The binder covers a largely helical surface on a rubrerythrin diiron-binding domain-containing protein from an Elusimicrobiota bacterium. The patch takes in parts of two helices and the loops and short helical turn that follow, mixing hydrophobic side chains with charged ones.

The target sequence is: MELIAMAVVDEIADIRLYEHEAMLFRRKVIGGDRIGAMFERFAEEERAHHEALRGMASIDDLGKVSPGAPPRSDSLRETLRTHVERELRSIRTCEELLRKLTDAKQRLLVKGIMADEKDHLQAALKYLKRLRPF

The starting binder, a nanobody, is: QVQLVESGGGLVQAGGSLRLSCGASGTTLSSSSIGWYRQASGKQRELVASINFQGTPNYADSVKGRFTISRDNAKNTVYLQMNSLKPEDTAVYYCKAVVLRDYRYVYYWGQGTQVTVSS

Predicted structure:
Amino acid sequence: MELIAMAVVDEIADIRLYEHEAMLFRRKVIGGDRIGAMFERFAEEERAHHEALRGMASIDDLGKVSPGAPPRSDSLRETLRTHVERELRSIRTCEELLRKLTDAKQRLLVKGIMADEKDHLQAALKYLKRLRPF
Amino acid sequence: QVQLVESGGGLVQAGGSLRLSCGASGTTLSSSSIGWYRQASGKQRELVASINFQGTPNYADSVKGRFTISRDNAKNTVYLQMNSLKPEDTAVYYCKAVVLRDYRYVYYWGQGTQVTVSS
């Protein structure tokens, strides 16, 4: 119950972080507009996740949580590292939800979210490796 | 400024009906989750019905089959149709809106409307 509301607010924070990442790629990377567009698409997927999870949460639980704002960094590498850590947490949260949920429709939604989060993780790791330190 | 205003309360005999309204100003309810709560004298406020942003209703067991929550987005209003009223339904009824603003969930409460069911 409370776990769903925590996941809802985490999705809000992820939307903001992906939008920030997209902006950093567009500003700092040659050819970064295409990469930025990919992260903007990921932000839209996170919006869909937020709507799906919000529909599962009780009205009372939603107000008991507040999104932790990830620090906004002008470093693209630090921003990607933060995203990798958050995607790993999101995947673990989806696994925990699947252990607790019994409704087939809700389970299908969470499985779909987890698959997307795994794809997002792979993309974030790919670009983190390409932004090797100095 | 966001305001929620309940109306439609009053005195009614057991077995009767009332329709409560929750009108909003300063925000649109179409993207919000709305709940009706009640508080009887000396008791805790309890959720009796809610409707989420997608229009899915939920009801407390004590009111299932008797109460119906609905939303009219054109009027920016949420309704609670209360049928087959019982003396134990006597309470102050409040609406609550949970609104997503600036990436935060914010609560708004109405002032309440009294419902009294006489035997």

Residues are numbered sequentially along each chain, without an antibody numbering scheme. All structures and binding effects here are computed estimates that only experiments could confirm.

At the start, the binder's CDR3 lays Y103 and Y105 against the target helix bearing V8, I12 and R16, while F53 in CDR2 rests near target R54. Binder S33, L47 and V98 gather around target I59, and framework Y37 hydrogen-bonds to target D60. Each round is compared with the reference, the best design so far.

The first round makes Q54D in CDR2, where the glutamine only grazes target E51 and G55. Of the two designs, the variant is predicted to be the better binder, and it becomes the reference. The aspartate has no steady partner, so the gain is hard to explain directly. Nearby, binder F53 reaches target L62, while binder S31 and Y105 lose contacts with target R54.

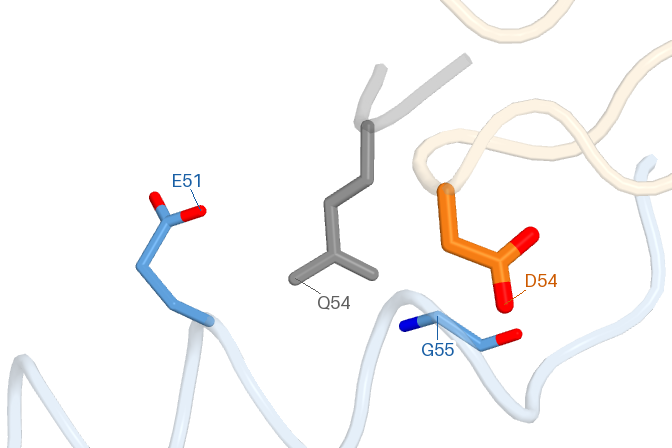
Q54D beside target E51 and G55, with the old side chain gray, the new one orange and target residues blue. Dashes in these pictures mark polar contacts in a single prediction; only those that persist from model to model count as bonds in the text.

Next, F53L replaces the CDR2 ring lying on target R54 and L62. With this substitution included, the binder is expected to underperform the reference by a wide margin, and no reliable pose emerges. Leucine is still hydrophobic, but this design may depend on the ring's broad, flat face.

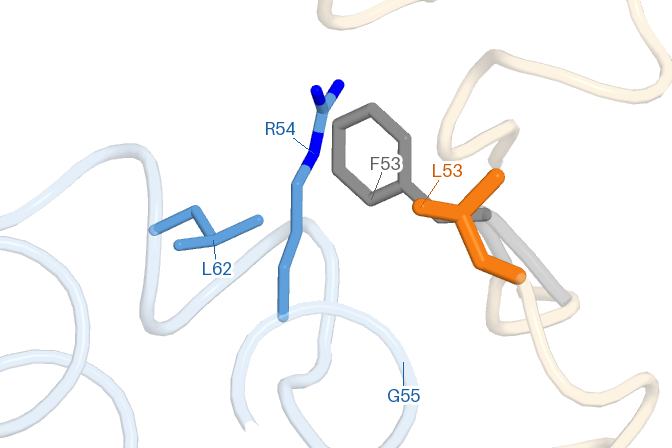
F53L with target R54, G55 and L62.

F53S/Y103G changes that same ring along with the CDR3 tyrosine resting on target I12 and R16. With both present, the predicted hold on the target loosens greatly, and the binder cannot be placed with confidence. Losing two aromatic side chains probably removes much buried surface, though their shares cannot be separated.

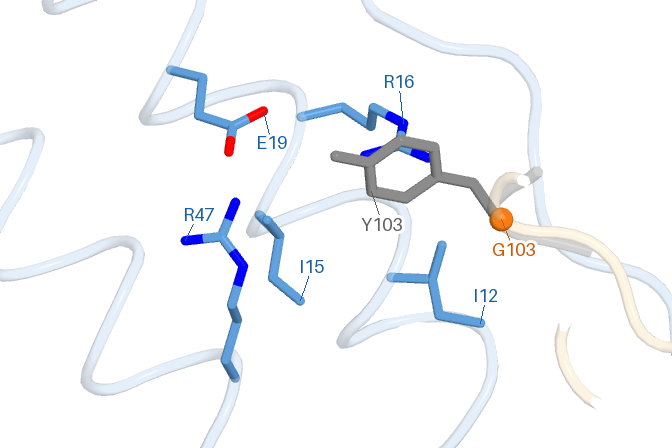
Y103G with target I12, I15, R16, E19 and R47.

Y105M alters a CDR3 tyrosine that sits against target V8, I12 and L62 and hydrogen-bonds to H50. Carrying it, the binder is predicted to attach far less firmly, with no trustworthy pose. Methionine offers neither a rigid ring nor a hydroxyl, and both plausibly suit a hydrophobic site with a histidine at its edge.

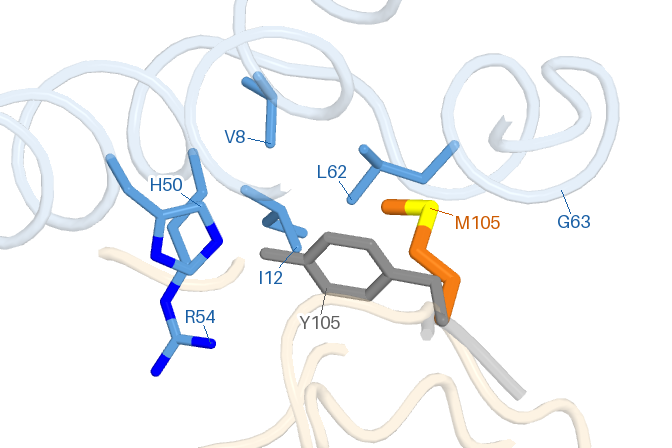
Y105M, laid onto the earlier design's pose, with target V8, I12, H50, R54, L62 and G63.

In CDR1, S33A removes the hydroxyl from a serine touching target I59. Compared with the reference, it produces tighter predicted binding and is carried forward. Alanine keeps the contact, and a methyl group probably suits the isoleucine better than a polar group does. Binder N52 gains a hydrogen bond to the target's A57 backbone and binder Y103 gains one to E19, while framework L47 leaves I59.

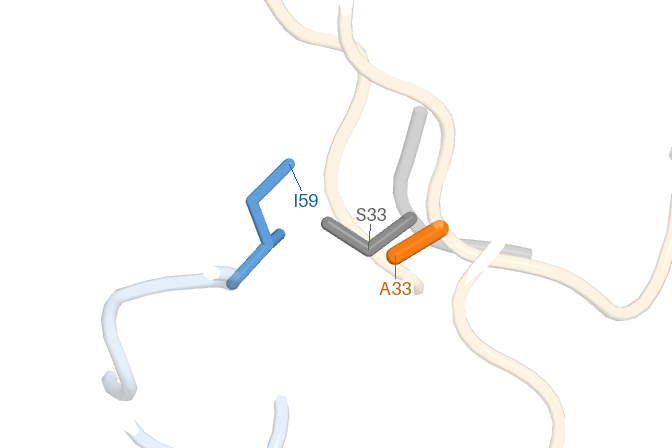
S33A beside target I59.

F53I puts a branched side chain in place of the ring on target R54 and L62. Built into the reference, it greatly weakens computed binding and leaves the pose uncertain. As with leucine, an aliphatic group seems unable to stand in for the ring in this background.

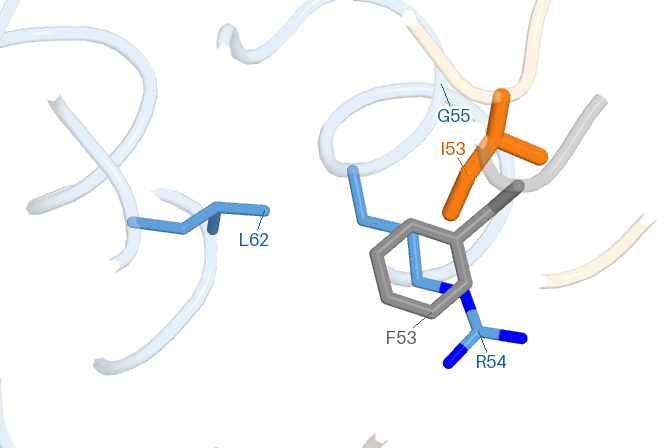
F53I with target R54, G55 and L62.

N52F replaces a CDR2 asparagine that hydrogen-bonds to the target backbone at G55 and A57. Between variant and reference, the prediction favors the reference. The phenylalanine finds target I59, but its ring cannot make those hydrogen bonds. Exposed backbone at the end of a helix is probably better served by a small polar partner.

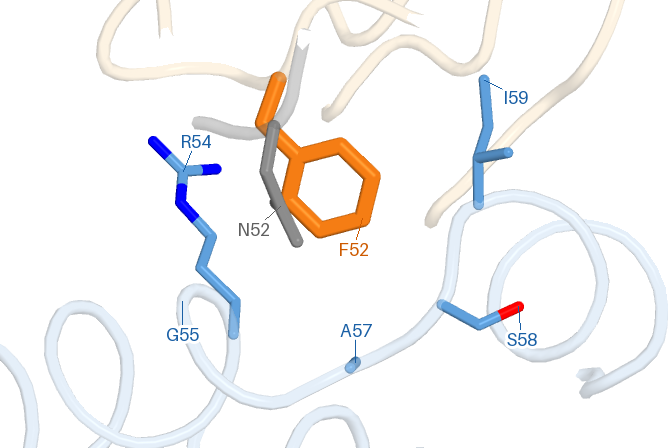
N52F with target R54, G55, A57, S58 and I59.

Y105Q/Y107S changes two CDR3 tyrosines. The first now touches target V8, I12 and L62 and hydrogen-bonds to H50 and R54; the second bonds to the target backbone at D60 and G63. As long as the pair is included, the binder is expected to fall far short of the reference, and it finds no dependable pose. Smaller polar side chains likely leave the hydrophobic surface poorly covered, but neither substitution is tested alone.

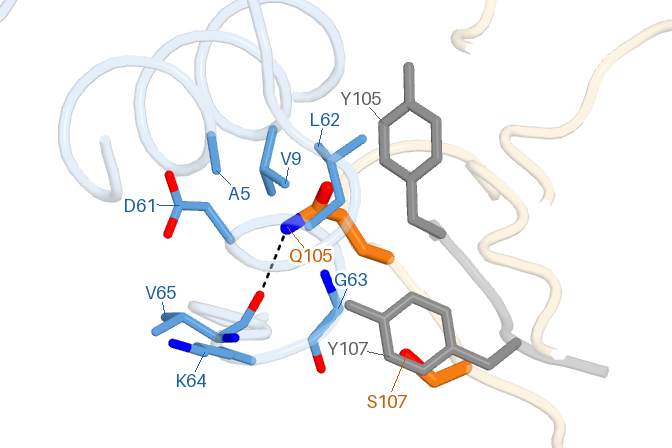
Y105Q/Y107S with target A5, V9, D61, L62, G63, K64 and V65.

F53I/D54Y changes the ring on target R54 and L62 together with the aspartate that skims G55. With the pair present, the modelled grip loosens sharply, again without a credible pose. An aromatic residue next door apparently does not make up for the one removed at binder position 53.

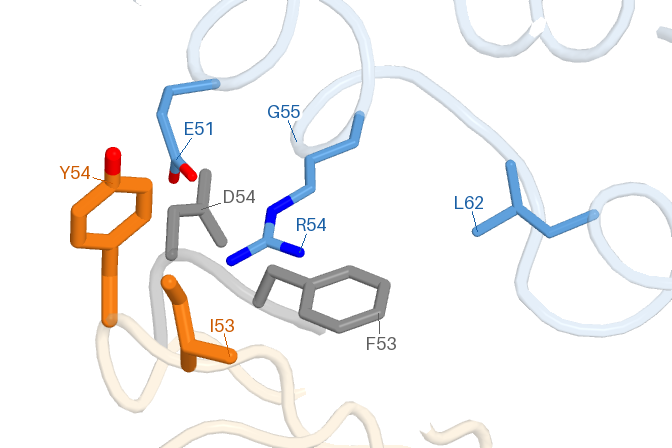
F53I/D54Y, laid onto the earlier design's pose, with target E51, R54, G55 and L62.

F53I/L100F pairs the same CDR2 substitution with a change to a CDR3 leucine that only brushes target I12, H50 and R54. Carrying both, the binder is predicted to attach more firmly, and this becomes the reference. Binder F100 settles on target I12 and H50, and I53 lies on R54 and G55. Binder D54 gains a backbone-to-backbone hydrogen bond with target G55, and K96 reaches I59, although N52 loses its bond to A57.

Since F53I alone fared badly on the same reference, L100F accounts for the turnaround, perhaps by filling space that leucine left open. L100F is not tested alone, so whether the isoleucine helps or is merely tolerated remains unknown.

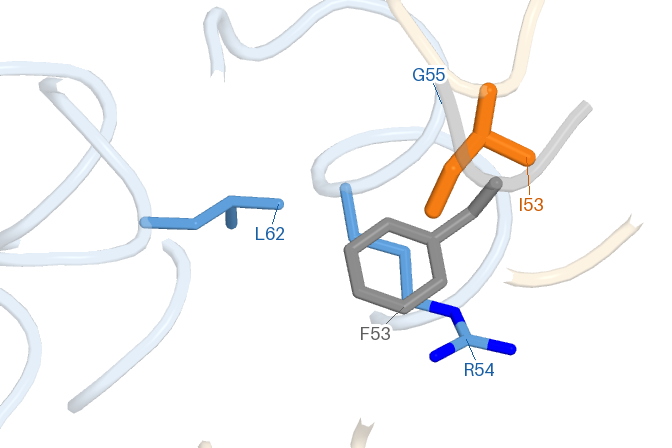
F53I with target R54, G55 and L62.

V99T/Y105M changes a CDR3 valine with no steady target contact and the tyrosine that now spans target V8, R54, L62 and V65 while bonding to H50. The pair produces looser predicted binding than the reference. The threonine finds no partner either, and the methionine lies on target V9, L62 and P67, without the H50 bond. Binder Y37 and Y103 also lose their hydrogen bonds to target D60 and E19, suggesting a wider shift in fit.

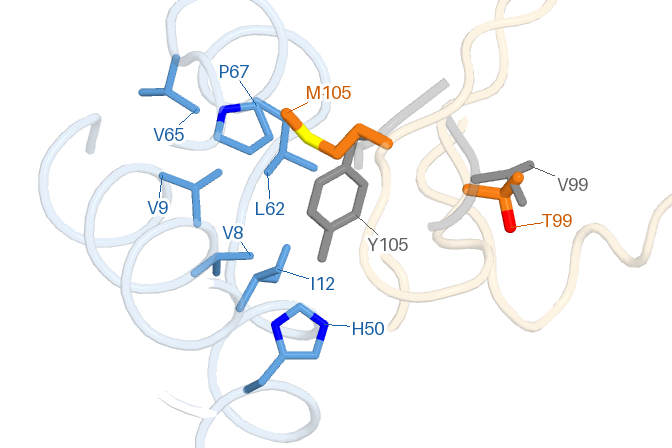
V99T/Y105M with target V8, V9, I12, H50, L62, V65 and P67.

T28D changes a CDR1 threonine that makes no lasting contact with the target. Introduced into the reference, it leaves predicted binding about the same and is not retained. The aspartate also stays clear of the target, presumably leaving its charge in solvent.

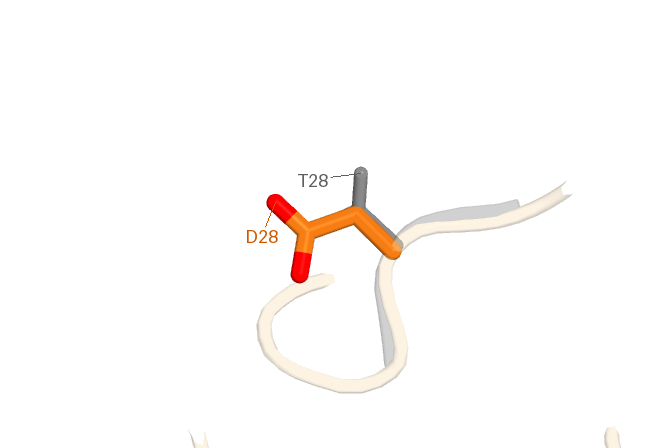
T28D, with no target residue close enough to be drawn.

Y105M is now tried alone on the current reference, replacing the tyrosine on target V8, R54, L62, V65 and H50. Of the two, the reference is predicted to bind better. Methionine again lies on target V9, L62 and P67, and the hydrogen bonds to H50 and D60 disappear, so V99T is not needed to explain the earlier setback. The penalty is milder than in the fourth round, possibly because binder F100 now supports this region.

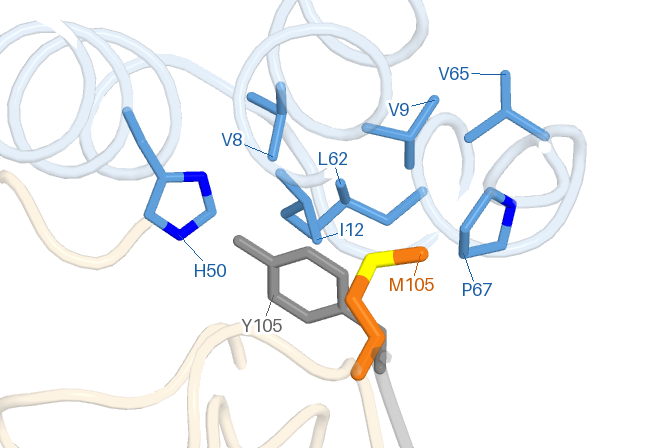
Y105M with target V8, V9, I12, H50, L62, V65 and P67.

I34L alters a CDR1 residue in only marginal contact with target I59. With it included, the binder is expected to track the reference closely, and the reference stays. Leucine is just as distant, so reshaping this side chain probably changes little at the interface.

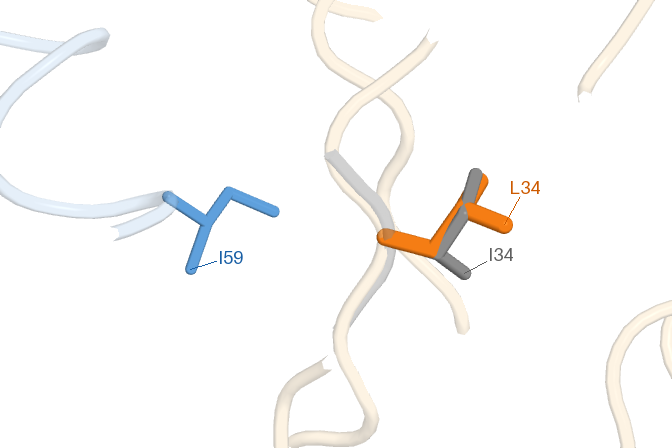
I34L near target I59.

F100M replaces the CDR3 ring seated on target I12 and H50. With methionine there, the predicted hold loosens greatly. It keeps the H50 contact but not I12, and binder Y105 slips off target V65. Together with the original leucine's faint contacts, this suggests that the site needs an aromatic ring's breadth as well as hydrophobicity.

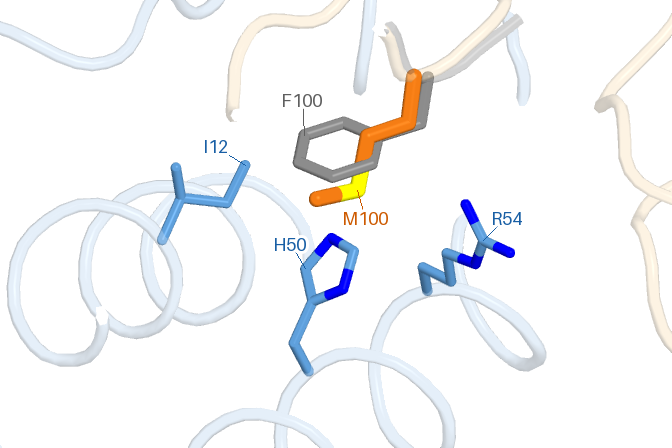
F100M with target I12, H50 and R54.

S50T adds a methyl group to a CDR2 serine lying against target I59. Carrying it, the binder is predicted to attach less firmly. Threonine still touches I59, so the contacts do not explain the loss, though the branch may crowd a snug spot.

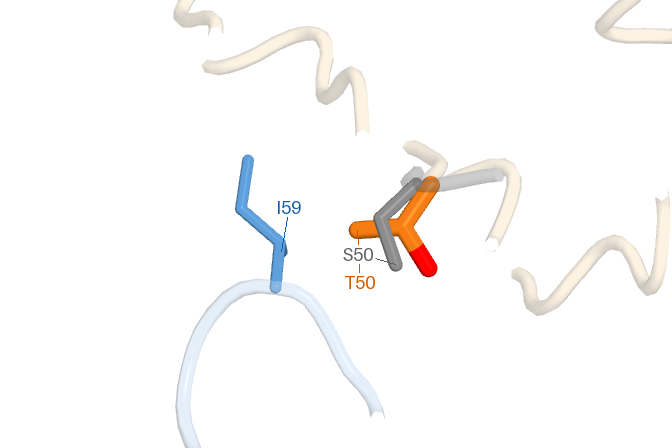
S50T beside target I59.

R104I replaces a CDR3 arginine that just grazes target P67. It produces predicted binding roughly equivalent to the reference and is not adopted. Isoleucine makes equally little contact, and although binder Y103 picks up target I15, no clear benefit follows. The positive charge seems dispensable here.

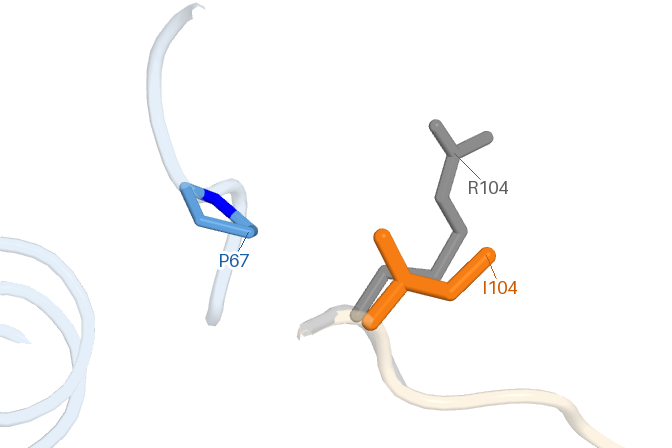
R104I near target P67.

S31D places an acid in CDR1, where the serine lightly touches target R54. Added to the reference, it essentially preserves computed binding, and the reference stands. The new residue forms a backbone hydrogen bond to R54, but no salt bridge appears, which may be why the opposite charges bring no advantage.

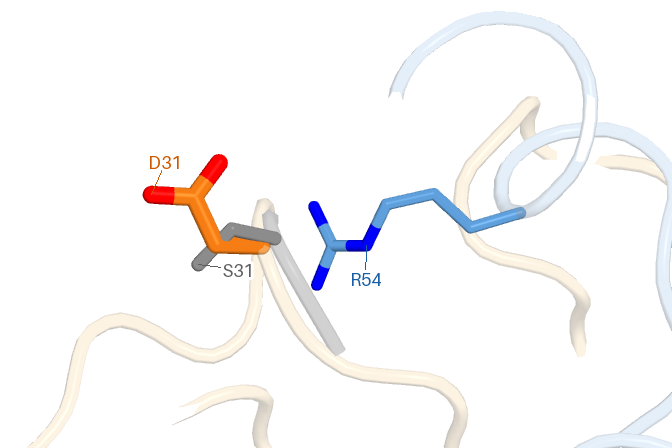
S31D near target R54.

The best design overall carries S33A/F53I/Q54D/L100F. It is predicted to bind far better than the start, with moderate confidence in the modelled interface.

Its sequence is: QVQLVESGGGLVQAGGSLRLSCGASGTTLSSSAIGWYRQASGKQRELVASINIDGTPNYADSVKGRFTISRDNAKNTVYLQMNSLKPEDTAVYYCKAVVFRDYRYVYYWGQGTQVTVSS

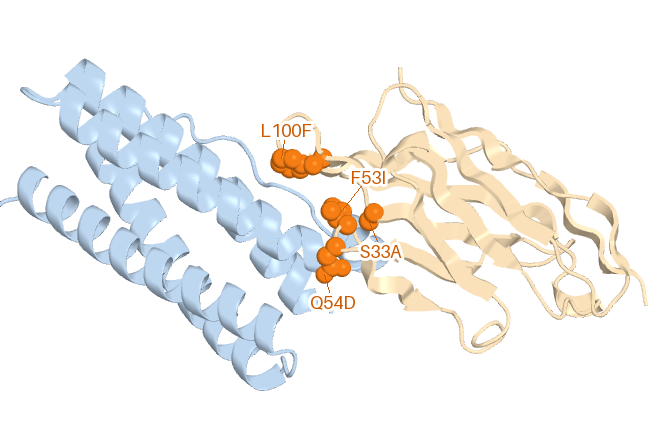
The whole final complex, with the target pale blue, the binder pale orange and the side chains that differ from the start as orange spheres.

For this target, the predictions favor aromatic CDR3 residues across the two helices: F100 on target I12 and H50, and Y105 over target V8, R54, L62 and V65, with a hydrogen bond to H50. Methionine is a poor replacement at either position. Binder Y103 covers target I12 and R16 and bonds to E19, though it is never changed alone. Around target I59, the predictions favor small side chains, with alanine at binder position 33 and serine rather than threonine at 50, alongside K96 and V98 and with Y37 bonding to target D60.

Facing the target backbone at G55 to A57, the binder's polar N52 is favored over a bulky ring, and aspartate over glutamine at position 54. Removing the binder's phenylalanine at 53 is best avoided unless F100 is present, in which case isoleucine serves. The substitutions tried at the binder's peripheral positions 28, 31, 34 and 104 make little predicted difference.